# Editing a minibinder against PurS

The target is PurS, a subunit of phosphoribosylformylglycinamidine synthase: MTTEIEIQVGLKSGMADPEGVNVKKALDLLGFDSVKKVDSVKCYRIIIDKNEAEAIKESEEICKKLLANPVVHEYSISVAK

The starting binder has 77 residues: SKKEEAASILLYFIFGEIEYIVESLAVSGKTKSEARKILKEFIESELEKYGKYIGKFKQMIYDFAEEKIQEIFALYQ

The two are predicted to dock like this:
């Protein structure tokens, strides 16, 4: 059985996202004045040969071991299907 | 060796993360002192996770972070 997992990793709240700041600046120049903030997020789609419950558990370990660092990152895990 | 290959891959990711973190801190208006503290915490966390593979490169990793702090913060003065 396989599960497709989506992991989103971004900078912690309170850290400016340089890519997002540049996108926000460009939006201001193009006249999108209602945009208050842009944050970029790295999205990983991972296929795991396990059921959903076990795939979520493994995905948490993947984040902790490789994809995220709690000093600077926030992440979320969901089943993409 | 497998250990050397793993170290190379991990260092590639860590250096990229350091550069992006330094840029974020400069854009956020942090001081160099604040950046050094945050980068120290980040590097120590990475060494705790991967010390088996990258521990002997500890000084190289710290030197890289300091180099990026000097370079990038100069752009945002």
């Amino acid at each position: 059985m396989t599960t497709e997992i989506e992991i989103q990793v971004g900078l912690k709240s309170g850290m400016a996202d340089p890519e997002g700041v540049n996108v926000k600046k460009a939006l201001d120049l193009l006249g999108f004045d209602s945009v208050k903030k842009v944050d970029s997020v790295k999205c990983y789609r991972i296929i795991i040969d396990k059921n959903e419950a076990e795939a979520i558990k493994e995905s948490e370990e993947i984040c902790k071991k490789l994809l995220a660092n709690p000093v600077v990152h926030e992440y979320s895990i969901s089943v993409a299907k | 060796s497998k250990k050397e290959e793993a170290a190379s891959i991990l260092l590639y990711f860590i250096f990229g993360e350091i550069e992006y973190i330094v840029e974020s801190l400069a854009v956020s208006g942090k001081t160099k002192s604040e950046a050094r503290k945050i980068l120290k915490e980040f590097i120590e966390s990475e060494l705790e996770k991967y010390g088996k593979y990258i521990g002997k490169f500890k000084q190289m990793i710290y030197d890289f972070a300091e180099e990026k702090i000097q370079e990038i913060f100069a752009l945002y003065q």

The site centers on two target loops. The binder's first helix lies along the stretch from Gly14 to Val21 and also reaches the target's Leu11, Val72 and His73. Its second helix meets the target's Lys65 to Val72, where a helix runs into the other loop. Both stretches offer backbone groups for hydrogen bonding beside nonpolar side chains.

All structures and effects on binding here are computed, and none has been tested experimentally. Each trial makes one edit to the incumbent, the best design so far.

## Trial 1: Ser24 to Met

Ser24, on the binder's first helix, hydrogen-bonds to the target's Ala16 backbone and rests against Pro18. Methionine presumably makes the binder inferior to the incumbent. It has no reliably modeled placement, so any explanation is tentative, but it lacks serine's hydroxyl and needs more room.

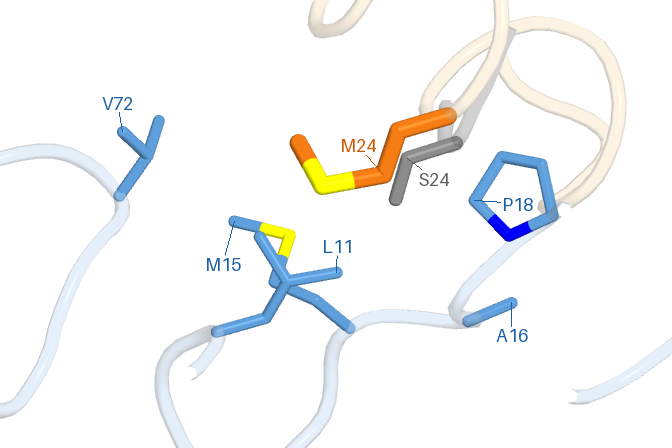
Ser24 to Met, with the old side chain gray, the new one orange, and target Leu11, Met15, Ala16, Pro18 and Val72 blue. Each close-up shows one of several predicted models, with close polar atoms joined by dashes; only those that persist from model to model count as bonds in the text.

## Trial 2: Val27 to Phe

One turn along, the binder's Val27 touches target Ala16 and Val21. Think of phenylalanine as a predicted downgrade to binding. Where the ring sits is uncertain, and it may be too bulky or rigid for this patch.

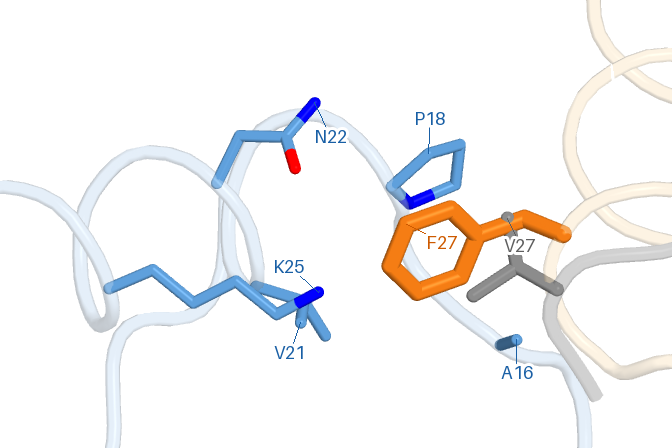
Val27 to Phe, near target Ala16, Pro18 and Val21.

## Trial 3: Lys49 to Arg

Lys49, on the binder's second helix, hydrogen-bonds to the target's Ala68 backbone. The computed effect of arginine on binding is favorable, and the edit is kept. Arg49 bonds to the backbone of both target Lys64 and Ala68, probably because its broad guanidinium group can bridge separate carbonyls.

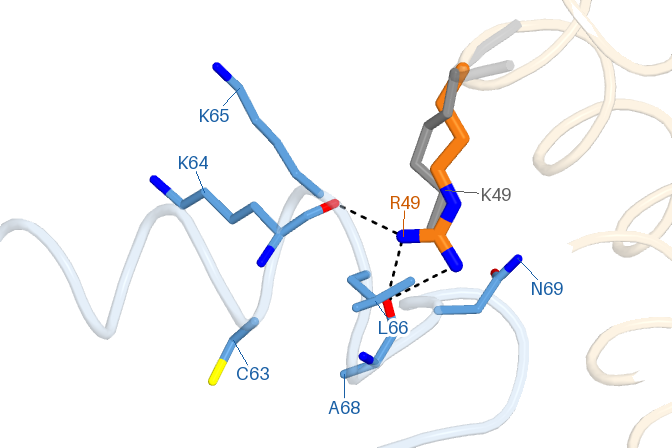
Lys49 to Arg, near target Lys64, Lys65 and Ala68.

## Trial 4: Ile21 to Val

The binder's Ile21, on the first helix, leans on target Val72. The valine variant is predicted to associate about as readily as the incumbent, which stays. Valine still reaches Val72, suggesting that the extra carbon is dispensable. At target Asn69, a hydrogen bond from the binder's Phe42 backbone appears while one from Ser45 disappears.

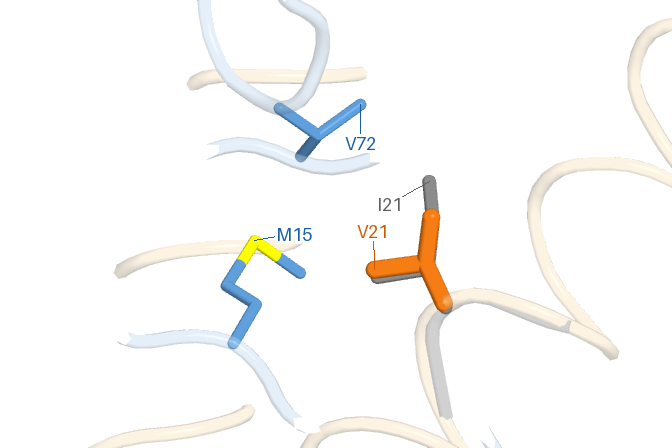
Ile21 to Val, near target Met15 and Val72.

## Trial 5: Val27 to Leu

Leucine replaces the binder's Val27, which lies against target Ala16 and Val21. Predicted affinity rises, and this variant becomes the incumbent. Leu27 keeps target Val21 and exchanges Ala16 for Pro18. It plausibly spans this nonpolar patch without phenylalanine's bulk, and leucine also suits a helix better than valine does.

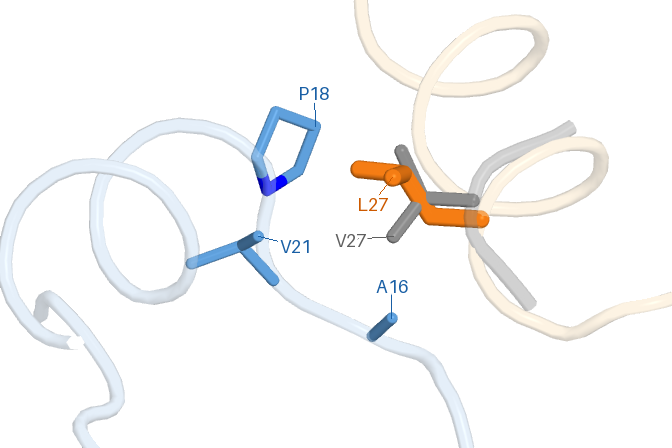
Val27 to Leu, near target Ala16, Pro18 and Val21.

## Trial 6: Arg49 to Lys

The binder's Arg49 bonds to the target backbone at Lys64 and Ala68 and lies along Lys65. Returning to lysine presumably weakens binding, so arginine stays. Lysine retains the Lys65 and Ala68 contacts but misses Lys64, supporting the idea that the bridge matters more than charge alone.

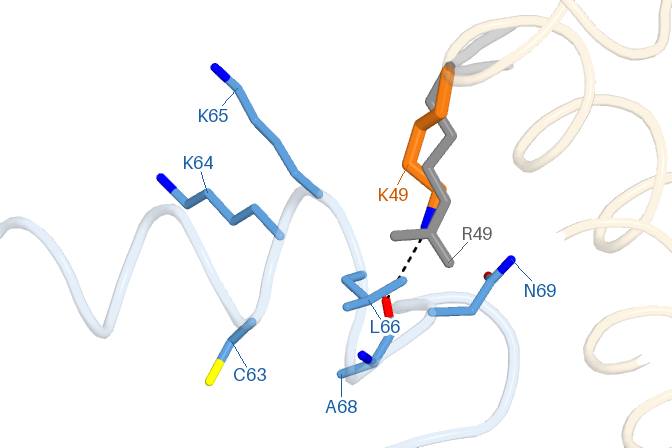
Arg49 to Lys, near target Lys64, Lys65 and Ala68.

## Trial 7: Glu17 to Lys

Glu17, on the binder's first helix, hydrogen-bonds to target His73. Think of this charge reversal as an expected downgrade to binding. Lysine touches the histidine without bonding to it, likely because it cannot accept a hydrogen bond as a carboxylate can.

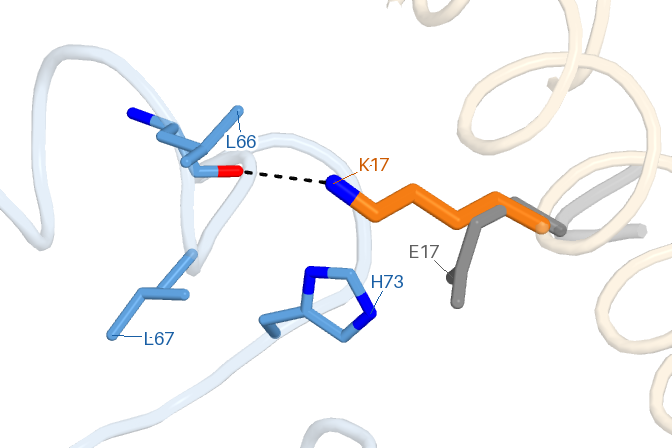
Glu17 to Lys, near target Leu66, Leu67 and His73.

## Trial 8: Gln70 to Glu

Gln70, on the binder's third helix, makes no lasting contact with the target. The modeled effect of glutamate on binding is neutral, and glutamine stays. Glutamate finds no steady partner either, so its charge probably lies too far away to matter.

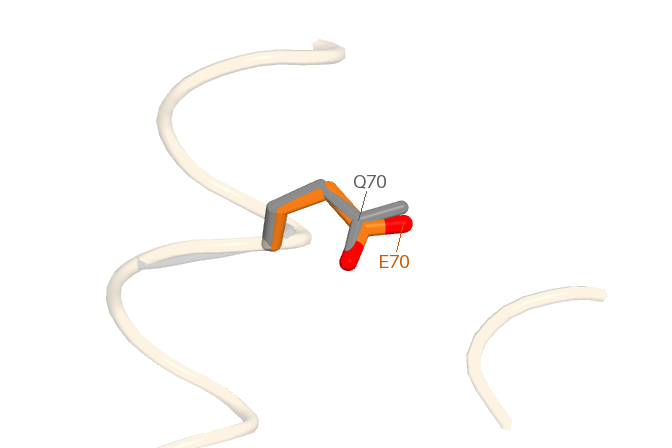
Gln70 to Glu, with no target residue close enough to draw.

## Trial 9: Ser24 to Phe

Phenylalanine replaces the binder's Ser24, which bonds to the target's Ala16 backbone beside Pro18. The variant is predicted to associate far less readily than the incumbent. No dependable placement emerges for the ring, though crowding and loss of the hydroxyl are plausible causes.

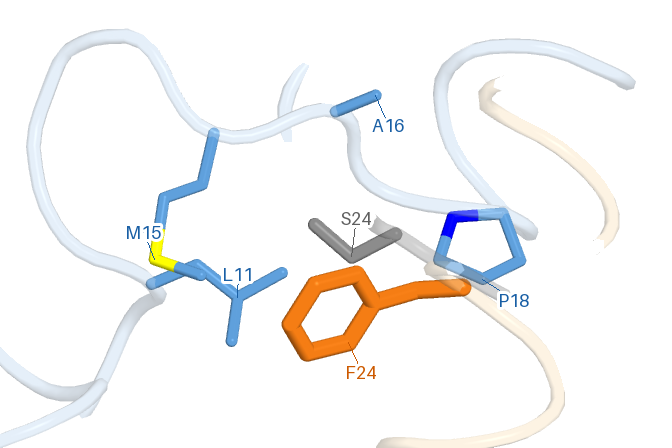
Ser24 to Phe, near target Leu11, Met15, Ala16 and Pro18.

## Trial 10: Ser28 to Tyr

Ser28, on the binder's first helix, also hydrogen-bonds to the target's Ala16 backbone. With tyrosine, computed affinity falls. The ring lies against target Gly14 and Met15, while binder Leu25 and Leu27 pick up target Met15 and Ala16, respectively. This added packing apparently fails to repay the lost bond.

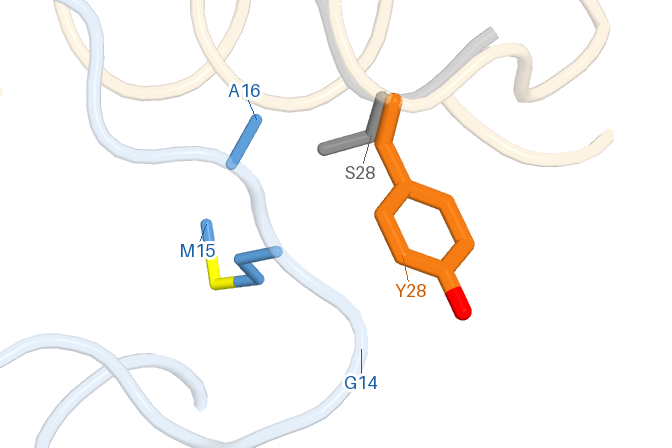
Ser28 to Tyr, near target Gly14, Met15 and Ala16.

## Trial 11: Tyr50 to Phe

Tyr50, on the binder's second helix, hydrogen-bonds to the target's Lys65 backbone. Phenylalanine presumably leaves binding on par with the incumbent, and is not adopted. That bond goes, as does the one from binder Ser45 to target Asn69. Both Phe50 and Arg49 now touch target Leu66, which may compensate.

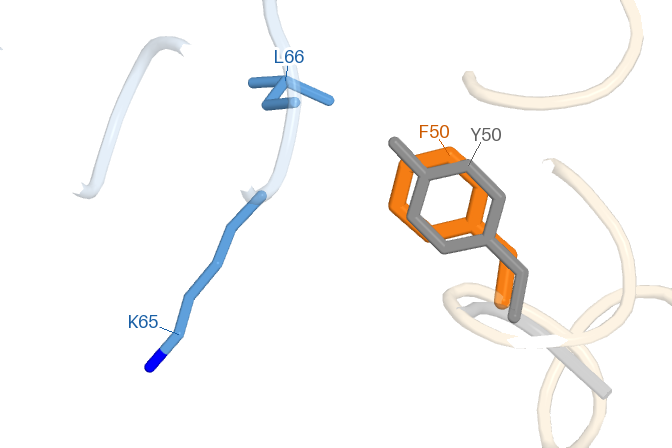
Tyr50 to Phe, near target Lys65 and Leu66.

## Trial 12: Tyr20 to Trp

Tyr20, on the binder's first helix, nestles against target Leu11 and Pro18 and hydrogen-bonds to Asp17 and the Glu19 backbone. Think of tryptophan as a large predicted downgrade to binding. Of those partners it keeps only Leu11, and binder Arg49 loses contact with target Lys65.

Trp20 does reach target Lys42, which also forms a salt bridge with binder Glu17, and binder Leu27 gains target Ala16. These seem poor substitutes for tyrosine's well-placed ring and hydroxyl.

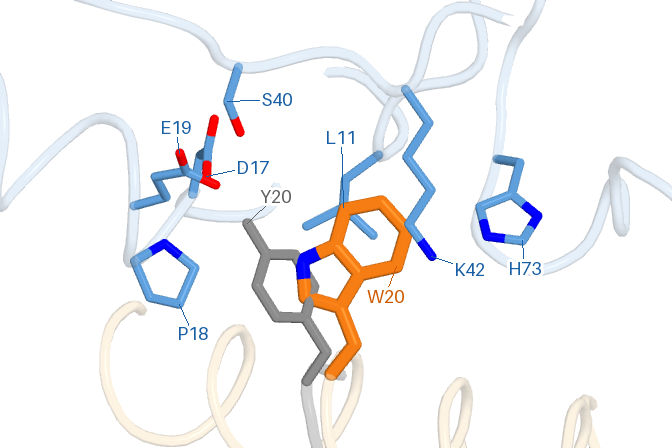
Tyr20 to Trp, near target Leu11, Asp17, Pro18, Glu19 and Lys42.

## Trial 13: Ser24 to Arg

Arginine takes the place of binder Ser24, the partner of target Ala16 and Pro18. The predicted effect on binding is strongly detrimental. Arginine's position is unresolved, but the result suggests that hydrogen-bond donors are of little use here on so long a side chain.

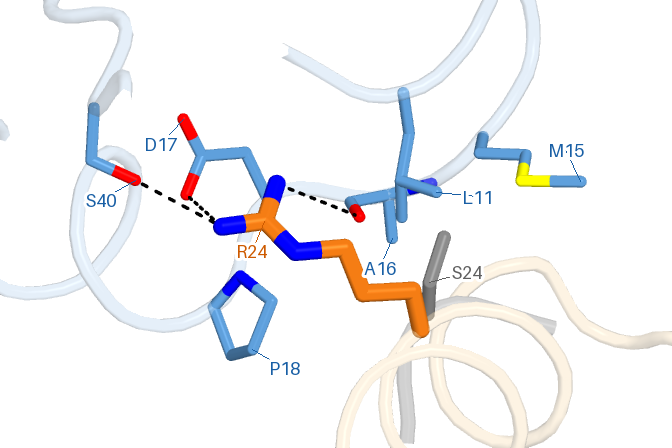
Ser24 to Arg, near target Met15, Ala16, Asp17 and Pro18.

## Trial 14: Phe42 to Met

Phe42, on the binder's second helix, covers target Asn69 and Val72. The methionine variant is expected to associate about as readily as the incumbent, which is retained. Met42 touches target Val71 and Val72, and its backbone bonds to Asn69. Elsewhere, binder Ile21 gains target Met15, while binder Tyr20 and Ser45 lose target Leu11 and Asn69, respectively. Gains and losses appear to cancel.

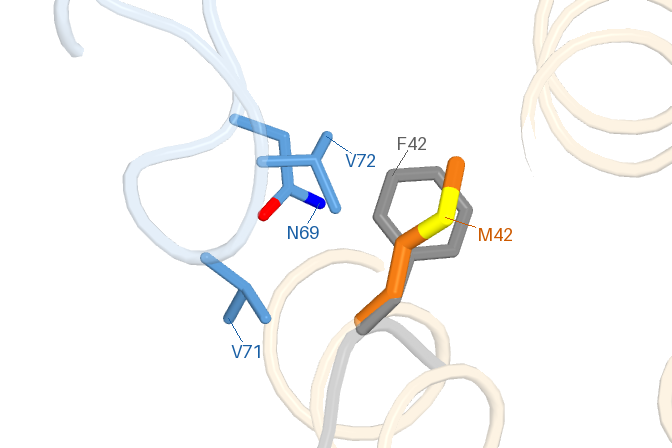
Phe42 to Met, near target Asn69, Val71 and Val72.

## Trial 15: Tyr20 to Met

Methionine replaces binder Tyr20, which engages target Leu11, Asp17, Pro18 and Glu19. Predicted affinity falls sharply. Met20 holds only Leu11, although binder Leu27 adds target Ala16. As with tryptophan, the hydrogen bonds and the Pro18 contact vanish, suggesting that nonpolar bulk alone is insufficient.

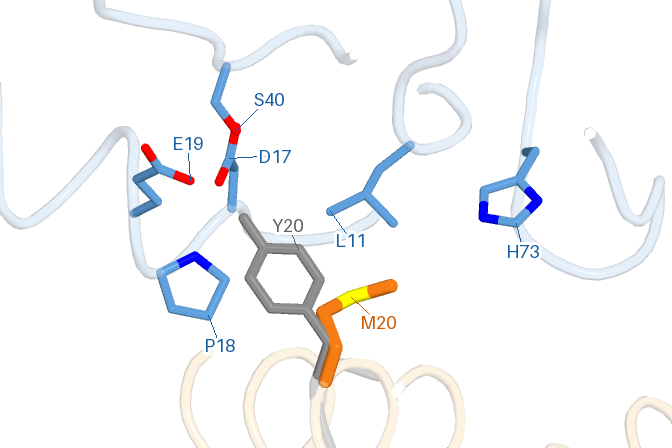
Tyr20 to Met, near target Leu11, Asp17, Pro18 and Glu19.

## Trial 16: Ser28 to Pro

The binder's Ser28, bonded to the target's Ala16 backbone, becomes proline. This presumably makes the binder far inferior to the incumbent. Pro28 and Leu27 both touch target Ala16, but the hydrogen bond is gone. Proline may also distort the helix, which could explain a heavier penalty than tyrosine's.

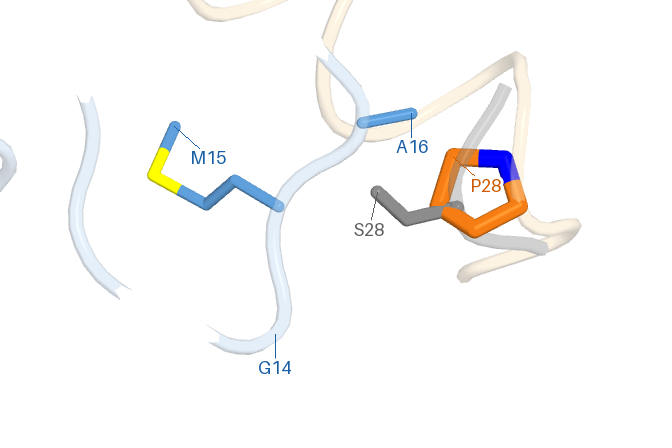
Ser28 to Pro, near target Gly14, Met15 and Ala16.

## Trial 17: Ser45 to Val

Ser45, on the incumbent's second helix, hydrogen-bonds to target Asn69. Think of valine as a predicted upgrade to binding, and one that is carried forward. Val45 presses against Asn69, which gains a bond to the binder's Phe42 backbone. The likely benefit is added packing without leaving the asparagine short of polar partners.

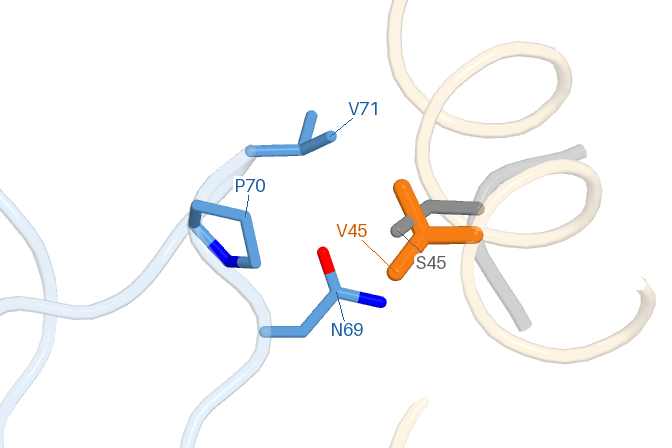
Ser45 to Val, near target Asn69, Pro70 and Val71.

## Trial 18: Ser24 to Met

With Leu27, Val45 and Arg49 in place, binder Ser24 still bonds to the target's Ala16 backbone and touches Pro18. The computed effect of methionine on binding is strongly detrimental. Met24 contacts target Leu11, Met15, Pro18 and Val72, but forfeits the bond. Touching more residues apparently cannot replace a small, polar fit.

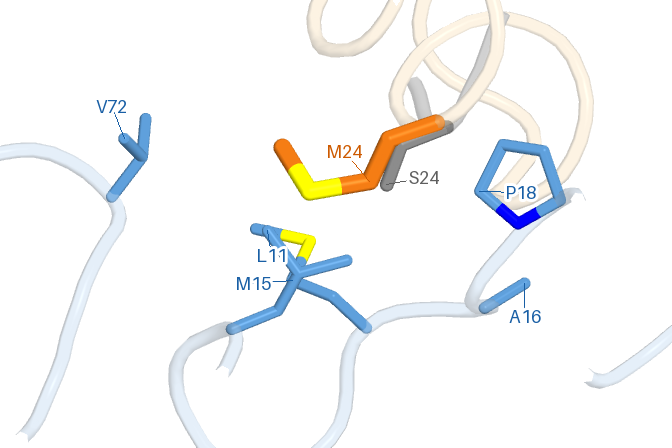
Ser24 to Met, near target Leu11, Met15, Ala16, Pro18 and Val72.

## Trial 19: Tyr50 to His

Histidine replaces binder Tyr50, which bonds to the target's Lys65 backbone. Predicted affinity rises, and the edit is kept. His50 preserves that bond, and binder Arg49 gains contact with target Leu66. Phenylalanine brought the same Arg49 contact without the bond, so the advantage may lie in having both.

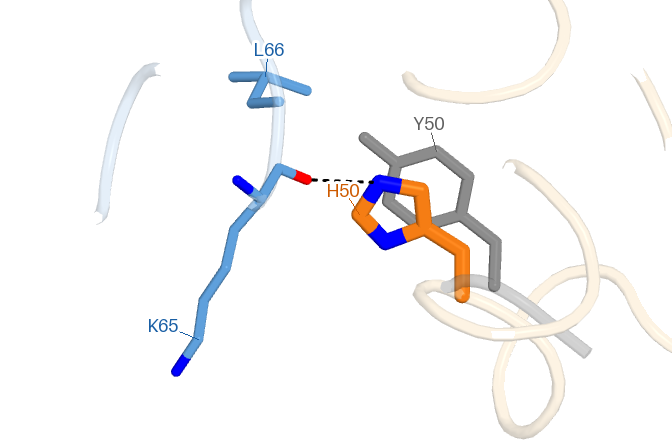
Tyr50 to His, near target Lys65 and Leu66.

## The final design

The best design combines Val27 to Leu, Ser45 to Val, Lys49 to Arg and Tyr50 to His, and is predicted to bind far better than the start, with a confidently modeled interface.

Its sequence is: SKKEEAASILLYFIFGEIEYIVESLALSGKTKSEARKILKEFIEVELERHGKYIGKFKQMIYDFAEEKIQEIFALYQ

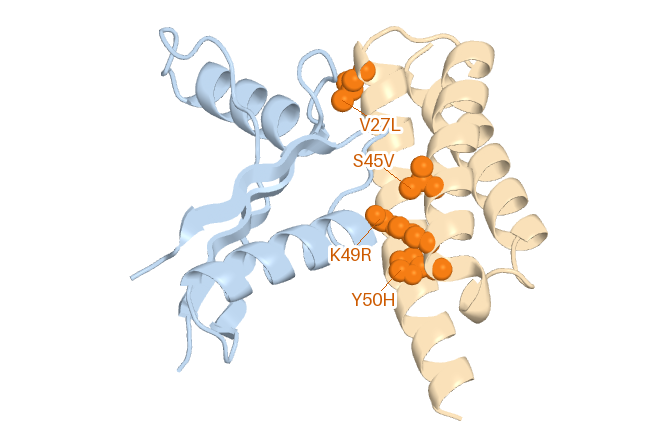
The final complex, with the target pale blue, the binder pale orange and the side chains that differ from the start as orange spheres.

## What PurS wants from a binder

On the binder's first helix, the predictions favor precise polar contacts: Tyr20 for target Asp17 and the Glu19 backbone, small serines at 24 and 28 for the target's Ala16 backbone, and Glu17 for target His73. Beside them, a medium aliphatic side chain, Leu27, suits target Pro18 and Val21.

On the second helix, they favor a small nonpolar Val45 against target Asn69, with Arg49 and His50 bonding to the target backbone between Lys64 and Ala68. Binder positions 21 and 42 tolerate the nonpolar alternatives tried.

The predictions argue most strongly against large side chains at binder position 24, tryptophan or methionine at 20, and proline at 28. They also disfavor phenylalanine at 27, tyrosine at 28 and lysine at 17 or 49. Overall, they favor added packing that preserves the hydrogen bonds to the target's Ala16 to Glu19 stretch.